User: The target is the RloB domain-containing protein from Advenella.

Target sequence: MGKKIQQRKTLLVVGEGETECAFLTYLKRVYRQGKNTVKVTVKNAHGKGPEHVFDHAQRCCRTADYDKVAVVMDTDIPWPQELVTQAKQQGVVLIGNKPCVEGLFLELLSKPVPVLSAACKTKIKQVLKKKNFLNPEDYGNWCTKVLLEDPKFNEQPLGNLIKLYQGR

Starting binder: QELSDEERAQLAAEADIARALSRVDDPRLKALKEKGPNLTLTDLDAAEDAVYPGPPPEVDEALDKLEEIILRNQ

Predicted structure:
């Protein structure tokens, strides 16, 4: 009855690869709010750098109207200035992980973050004793809401991403 | 014979799932109908990713009911 009076809030989040998208899907589960849940659509751009990921998000927006749109990308490949300008003009939120999403995972666990993406990927597997991070179902054992909501992420990419999931 | 508490809960969930999907004929939700009592949050995520934004009201309502059923039975 009541929810048909107000439209459901929607968010498109485009991730660069499988690990990002598994994490983004896990966030849907952490931030479910019942009837007030933002309906988050997670799309995988399948790599190839920031221009490809942003282009994928633009293509998704041609066929559907989301209330908010975000792109989650590594920063180990520099973002072209034109891409950043276009994202701002189109209201697309850019979420950058330094140097990559595995770096964010290390930061969540308060571990030093290597400069190189390959080192981050190796270190997080060693720290968590996991072969990969491709299943959203496996995140709950370590990636708790308490860690995700640590004040160190305020006004940081993760904190901004979480606000989008919460409809803020 | 007497049913265990778990068996009773599973039958109730199965019935609730069947009711939630009984008026929905969206091909994108076909896999959910086939899963019945084996429906998971991963299945729900995939279906939601396919239908939002802007599903018909009956689809939106069905997906909300399925979420409640799945979460209640975890």
């Amino acid at each position: 009855m009541g929810k048909k009076i107000q439209q459901r809030k929607t968010l498109l989040v485009v991730g660069e690869g499988e690990t990002e998208c598994a994490f983004l899907t896990y966030l849907k589960r952490v931030y479910r709010q019942g009837k007030n849940t933002v309906k988050v659509t997670v799309k995988n751009a399948h790599g190839k750098g920031p221009e490809h990921v942003f282009d994928h998000a633009q293509r998704c927006c041609r066929t559907a109207d989301y209330d908010k749109v975000a792109v989650v990308m590594d920063t180990d490949i520099p973002w072209p200035q034109e891409l950043v300008t276009q994202a701002k003009q189109q209201g697309v939120v850019l979420i950058g992980n330094k140097p990559c999403v595995e770096g964010l995972f290390l930061e969540l666990l308060s571990k030093p973050v290597p400069v190189l993406s390959a080192a981050c990927k190796t270190k997080i597997k060693q720290v968590l004793k996991k072969k990969n991070f491709l299943n959203p179902e496996d995140y709950g054992n370590w990636c708790t809401k308490v860690l995700l909501e640590d004040p160190k992420f305020n006004e940081q990419p993760l904190g901004n991403l979480i606000k989008l999931y919460q409809g803020r | 014979q007497e049913l265990s508490d778990e068996e009773r809960a599973q039958l109730a969930a199965e019935a609730d799932i069947a009711r939630a999907l009984s008026r929905v004929d969206d091909p994108r939700l076909k896999a959910l109908k086939e899963k019945g009592p084996n429906l998971t949050l991963t299945d729900l995520d995939a279906a939601e990713d396919a239908v939002y934004p802007g599903p018909p009201p009956e689809v939106d309502e069905a997906l909300d009911k399925l979420e409640e059923i799945i979460l209640r039975n975890q």

Reply: Every structure and binding effect here is inferred by computation, not measured.

User: What does D49Y do to the binder?

Reply: Predicted binding is far weaker. Asp49, in helix 3, forms a salt bridge with target Lys28 and rests against Thr41, whereas the mutant has no reliable placement. Tyrosine removes the charge and adds bulk, and either could be responsible. The starting design remains the current lead.

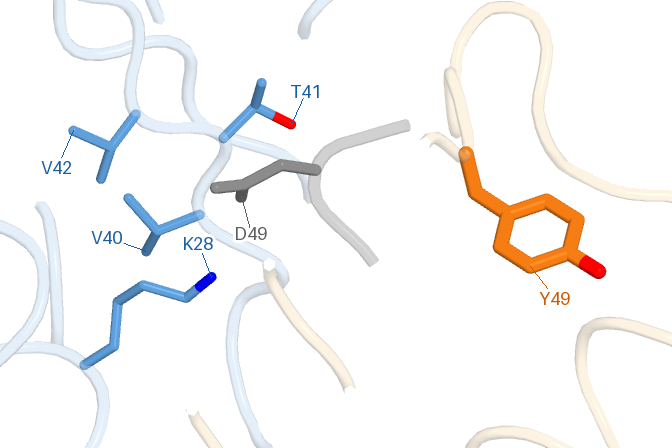
D49Y laid onto the earlier pose, with the old side chain gray, the new one orange, and target Lys28, Val40, Thr41 and Val42 blue. Here and below, any dashes link polar atoms that lie close in one sampled model; some don't hold up in repeat predictions, and the text doesn't count them.

User: And D64W, in helix 4?

Reply: Predicted affinity is essentially unchanged, so the edit is not kept. Asp64 pairs with target Arg8 and Lys39. Tryptophan gives up both salt bridges but lies against Arg8, which also gains a hydrogen bond from binder Tyr52. The new contacts may offset the loss.

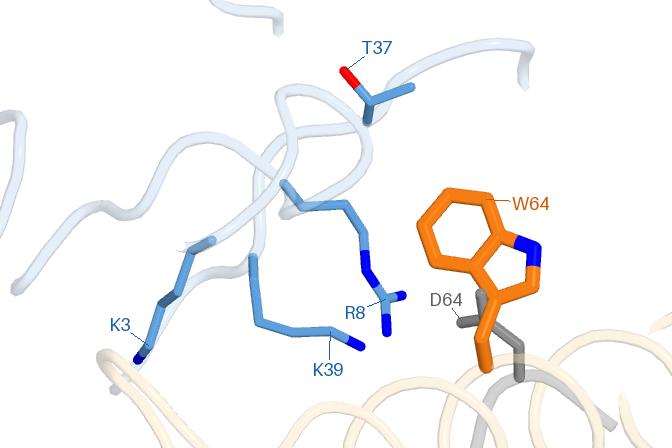
D64W with target Lys3, Arg8, Thr37 and Lys39.

User: What about T42Y with P57I?

Reply: The mutant scores far below the current lead. Originally, Thr42 in helix 3 only grazes target Arg29 and Glu137, and Pro57 in helix 4 grazes Lys4. Such faint contacts do not explain why the model can no longer settle on a complex, and neither edit can be singled out.

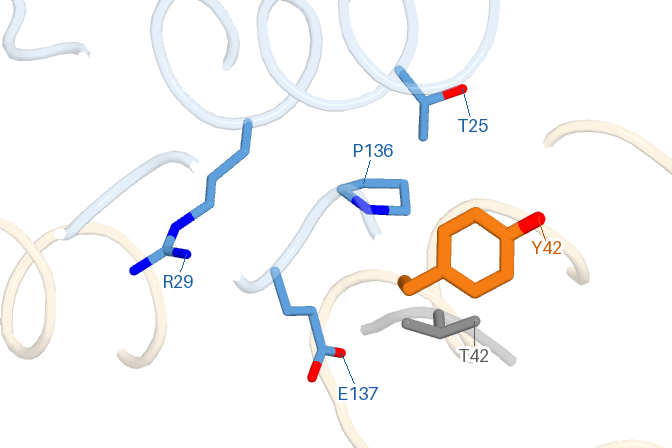
T42Y with target Thr25, Arg29, Pro136 and Glu137.

User: What happens with E48K?

Reply: It is much less likely to bind, by the model. Glu48, in helix 3, makes a salt bridge with target Lys39. Lysine would put like charges together, which may be why no dependable binding mode emerges.

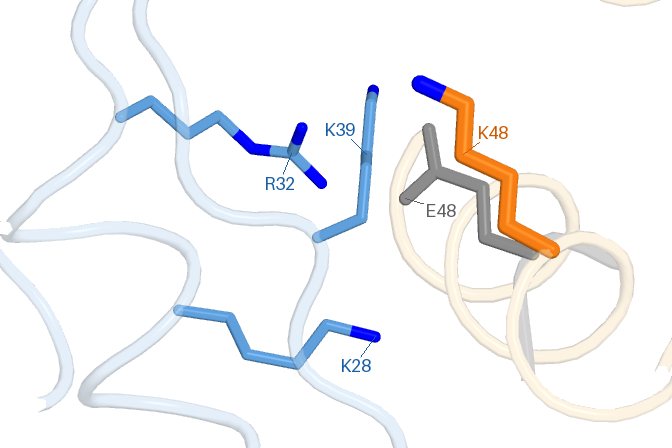
E48K laid onto the earlier pose, with target Lys28, Arg32 and Lys39.

User: How does Y52F fare?

Reply: Predicted affinity decreases sharply, and the binder's position becomes uncertain. Tyr52, in the loop after helix 3, leans against target Lys39. Phenylalanine keeps the ring and loses only the hydroxyl, so that group seems to matter, though this contact does not reveal why.

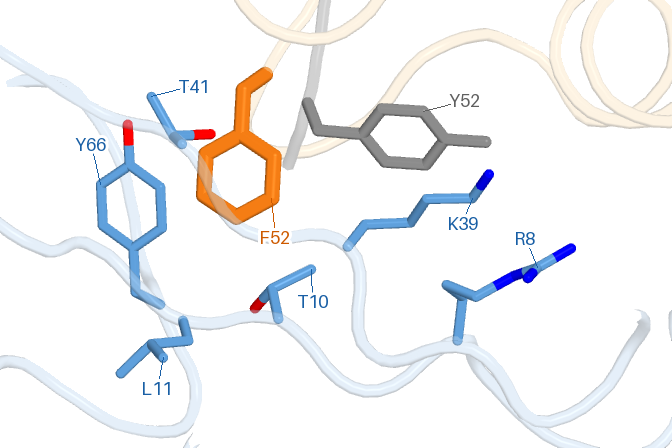
Y52F laid onto the earlier pose, with target Arg8, Thr10, Leu11, Lys39, Thr41 and Tyr66.

User: And A15R together with D45F?

Reply: Predicted binding is stronger, and this mutant becomes the current lead. Position 15, in helix 1, makes no lasting target contact before or after. In helix 3, Asp45's salt bridges to target Lys28 and Arg29 give way to a ring nestled against Thr25, Lys28, Arg29 and Arg32, plus a backbone hydrogen bond with Lys28. Binder Thr42 also settles against target Glu137.

Lysine and arginine have long hydrocarbon stems that can cradle a ring, though this pair of edits alone cannot assign the credit.

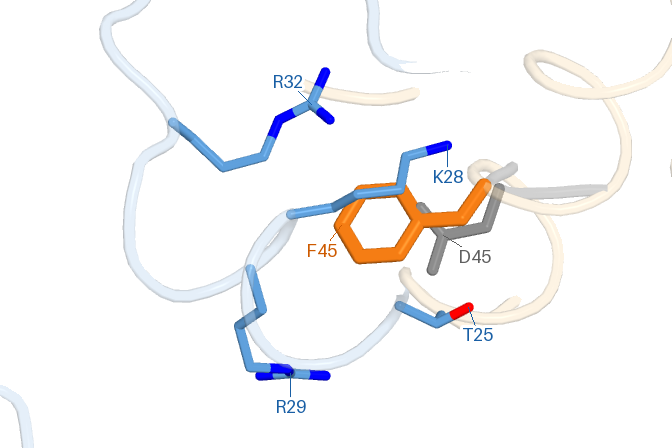
D45F with target Thr25, Lys28, Arg29 and Arg32.

User: What do D64E and E67R do?

Reply: Together they are predicted to impair binding severely, leaving no trustworthy complex. In the current lead, Asp64 pairs with target Arg8, Lys35 and Lys39, and Glu67, also in helix 4, with Arg32. Glu64 keeps the charge but reaches farther, while Arg67 would face another arginine. Repulsion is plausible, but the two effects are not separated.

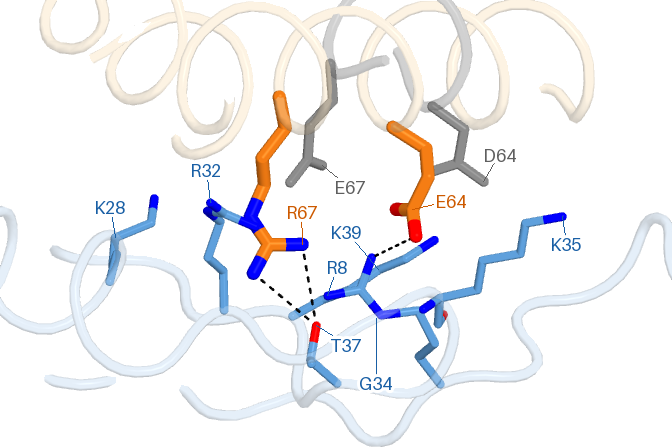
D64E and E67R with target Arg8, Lys28, Arg32, Lys35 and Lys39.

User: What about E48A?

Reply: Predicted binding is much weaker. Glu48 now bridges target Lys28, Arg32 and Lys39, and with alanine the model cannot place the binder reliably. Since both removing and reversing the charge fare badly, the acid itself appears important.

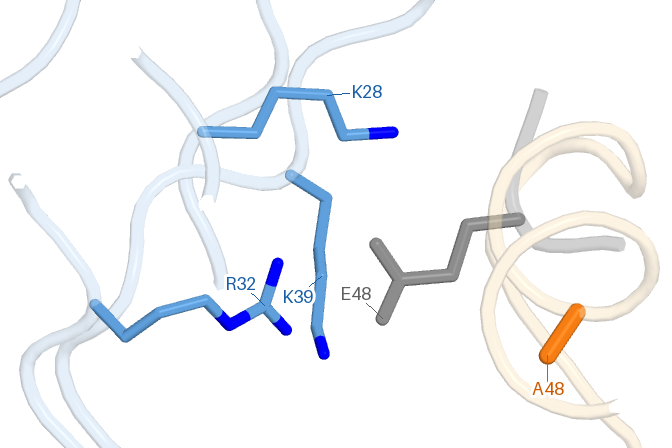
E48A laid onto the earlier pose, with target Lys28, Arg32 and Lys39.

User: What if F45D restores the aspartate while Arg15 stays?

Reply: The mutant scores below the current lead. Salt bridges to target Lys28 and Arg29 return, but the ring's broad contact disappears, as does binder Thr42's contact with target Glu137. This isolates Phe45 as a contributor and suggests that covering this patch is worth more than pairing with its charges. Phe45 stays.

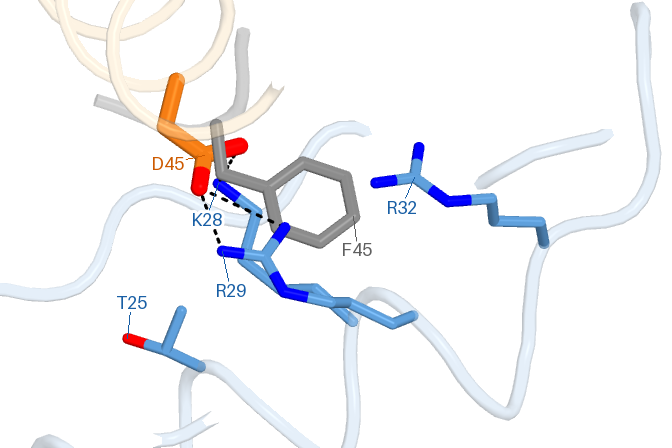
F45D with target Thr25, Lys28, Arg29 and Arg32.

User: How does L41W fare?

Reply: Predicted affinity increases, making this the current lead. Leu41, one helical turn from Phe45, touches target Arg29. Tryptophan spans both Arg29 and Arg32, and its broad, flat ring probably suits their flat charged groups. Binder positions 41 and 42 also gain backbone hydrogen bonds with target Glu137, and binder Tyr52 meets target Thr10.

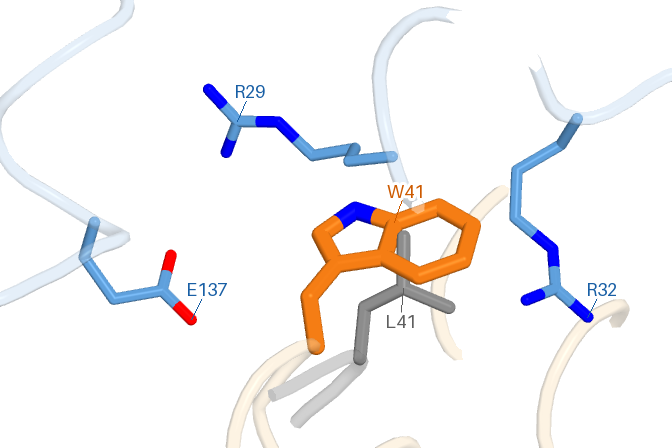
L41W with target Arg29, Arg32 and Glu137.

User: And L71E, in helix 4?

Reply: It is more likely to bind, by the model, and is carried forward. Neither Leu71 nor Glu71 touches the target consistently, although binder Asp64 picks up a salt bridge with target Lys35. Extra negative charge may complement this basic surface, but direct contacts do not explain the gain.

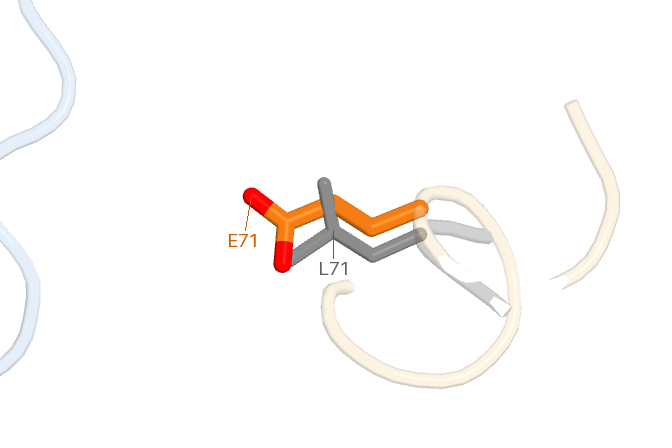
L71E, with no target residue close enough to be drawn.

User: What about T42R with D60Q?

Reply: This pair scores far below the current lead, with no convincing docked arrangement. Thr42 now sits against target Glu137 and hydrogen-bonds to it, while Asp60, in helix 4, pairs with target Arg8. Arginine may be too long for that close fit, and glutamine cannot form the salt bridge. Either or both could matter.

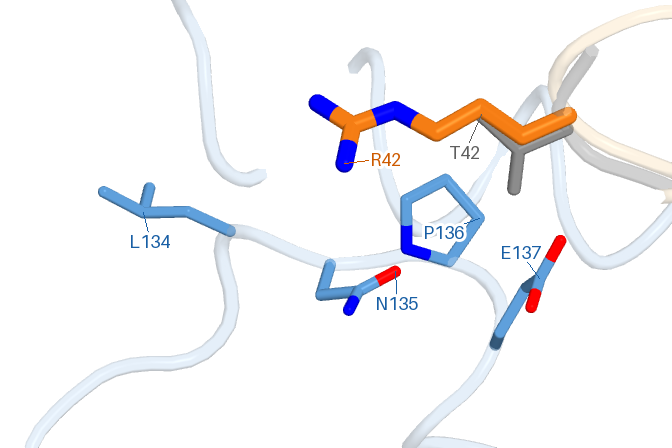
T42R with target Leu134, Asn135, Pro136 and Glu137.

User: What does F45L do?

Reply: It is predicted to impair binding, so Phe45 stays. Leucine still touches target Thr25, Lys28 and Arg29, with a backbone hydrogen bond to Lys28, but misses Arg32. Binder Asp49 and Pro53 gain contacts, while binder Glu48, Tyr52 and Asp64 lose theirs with target Lys28, Thr10 and Lys35, respectively. Hydrophobicity alone seems insufficient, and the ring's reach probably helps.

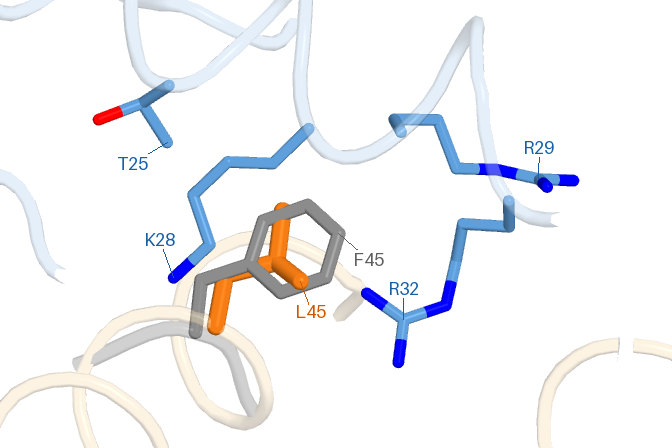
F45L with target Thr25, Lys28, Arg29 and Arg32.

User: And reverting both W41L and F45D?

Reply: Predicted affinity decreases greatly. Leu41 reaches only target Arg29, and Asp45 trades the ring's broad contact for salt bridges to Arg29 and Arg32. Binder Thr42 loses its snug fit and backbone hydrogen bond with target Glu137. Small gains at binder Pro53 and Glu67 apparently cannot compensate, consistent with both rings contributing. Both are retained.

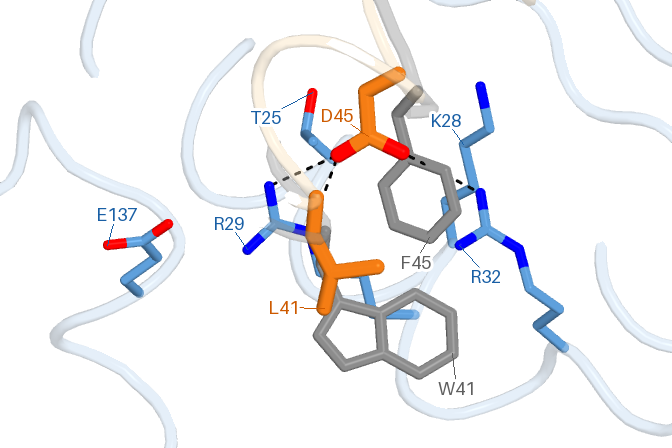
W41L and F45D with target Thr25, Lys28, Arg29, Arg32 and Glu137.

User: What happens with D49W?

Reply: The mutant is far less likely to bind, by the model, and its placement is unresolved. Asp49 still pairs with target Lys28 beside Thr41. Tryptophan, like tyrosine, is bulky and uncharged, so the site may need the acid, a small side chain, or both.

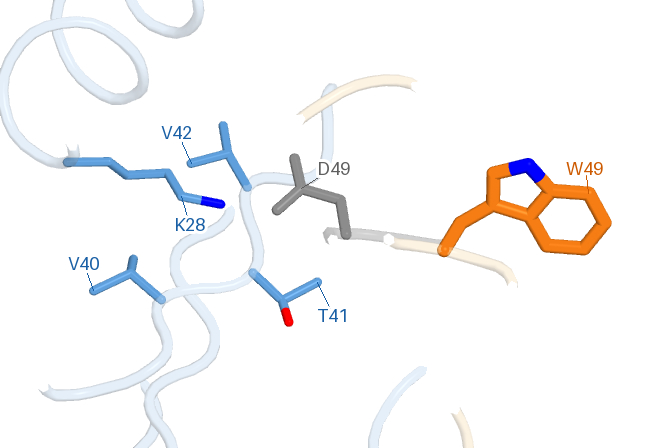
D49W laid onto the earlier pose, with target Lys28, Val40, Thr41 and Val42.

User: Which design is best overall, and what does this target want?

Reply: The best carries A15R, L41W, D45F and L71E. Its predicted binding is far stronger than the starting design's, and its interface is modelled with confidence.

Final binder: QELSDEERAQLAAERDIARALSRVDDPRLKALKEKGPNLTWTDLFAAEDAVYPGPPPEVDEALDKLEEIIERNQ

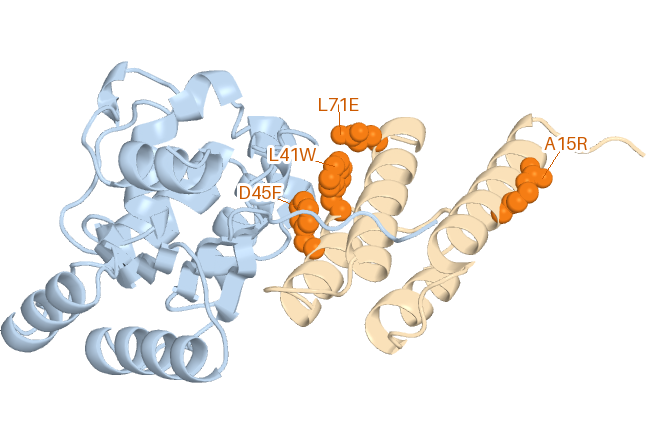
The final complex, with the target pale blue, the binder pale orange and the changed side chains as orange spheres.

The predictions favor two aromatic rings on binder helix 3: Trp41 against target Arg29 and Arg32, and Phe45 across those two plus Thr25 and Lys28. Beside them, they favor acids, with Glu48 meeting target Lys28, Arg32 and Lys39, and Asp49 meeting Lys28. Binder Tyr52 should keep its hydroxyl.

Binder Thr42 at target Glu137, Asp60 at Arg8 and Glu67 at Arg32 look worth keeping, though each is changed only in paired edits. Position 64 tolerates tryptophan in the starting design. Glu71 is favored without a steady contact, and Arg15 has no established benefit.

The predictions argue against leucine or aspartate at binder position 45, a return to leucine at 41, lysine or alanine at 48, and large aromatics at 49.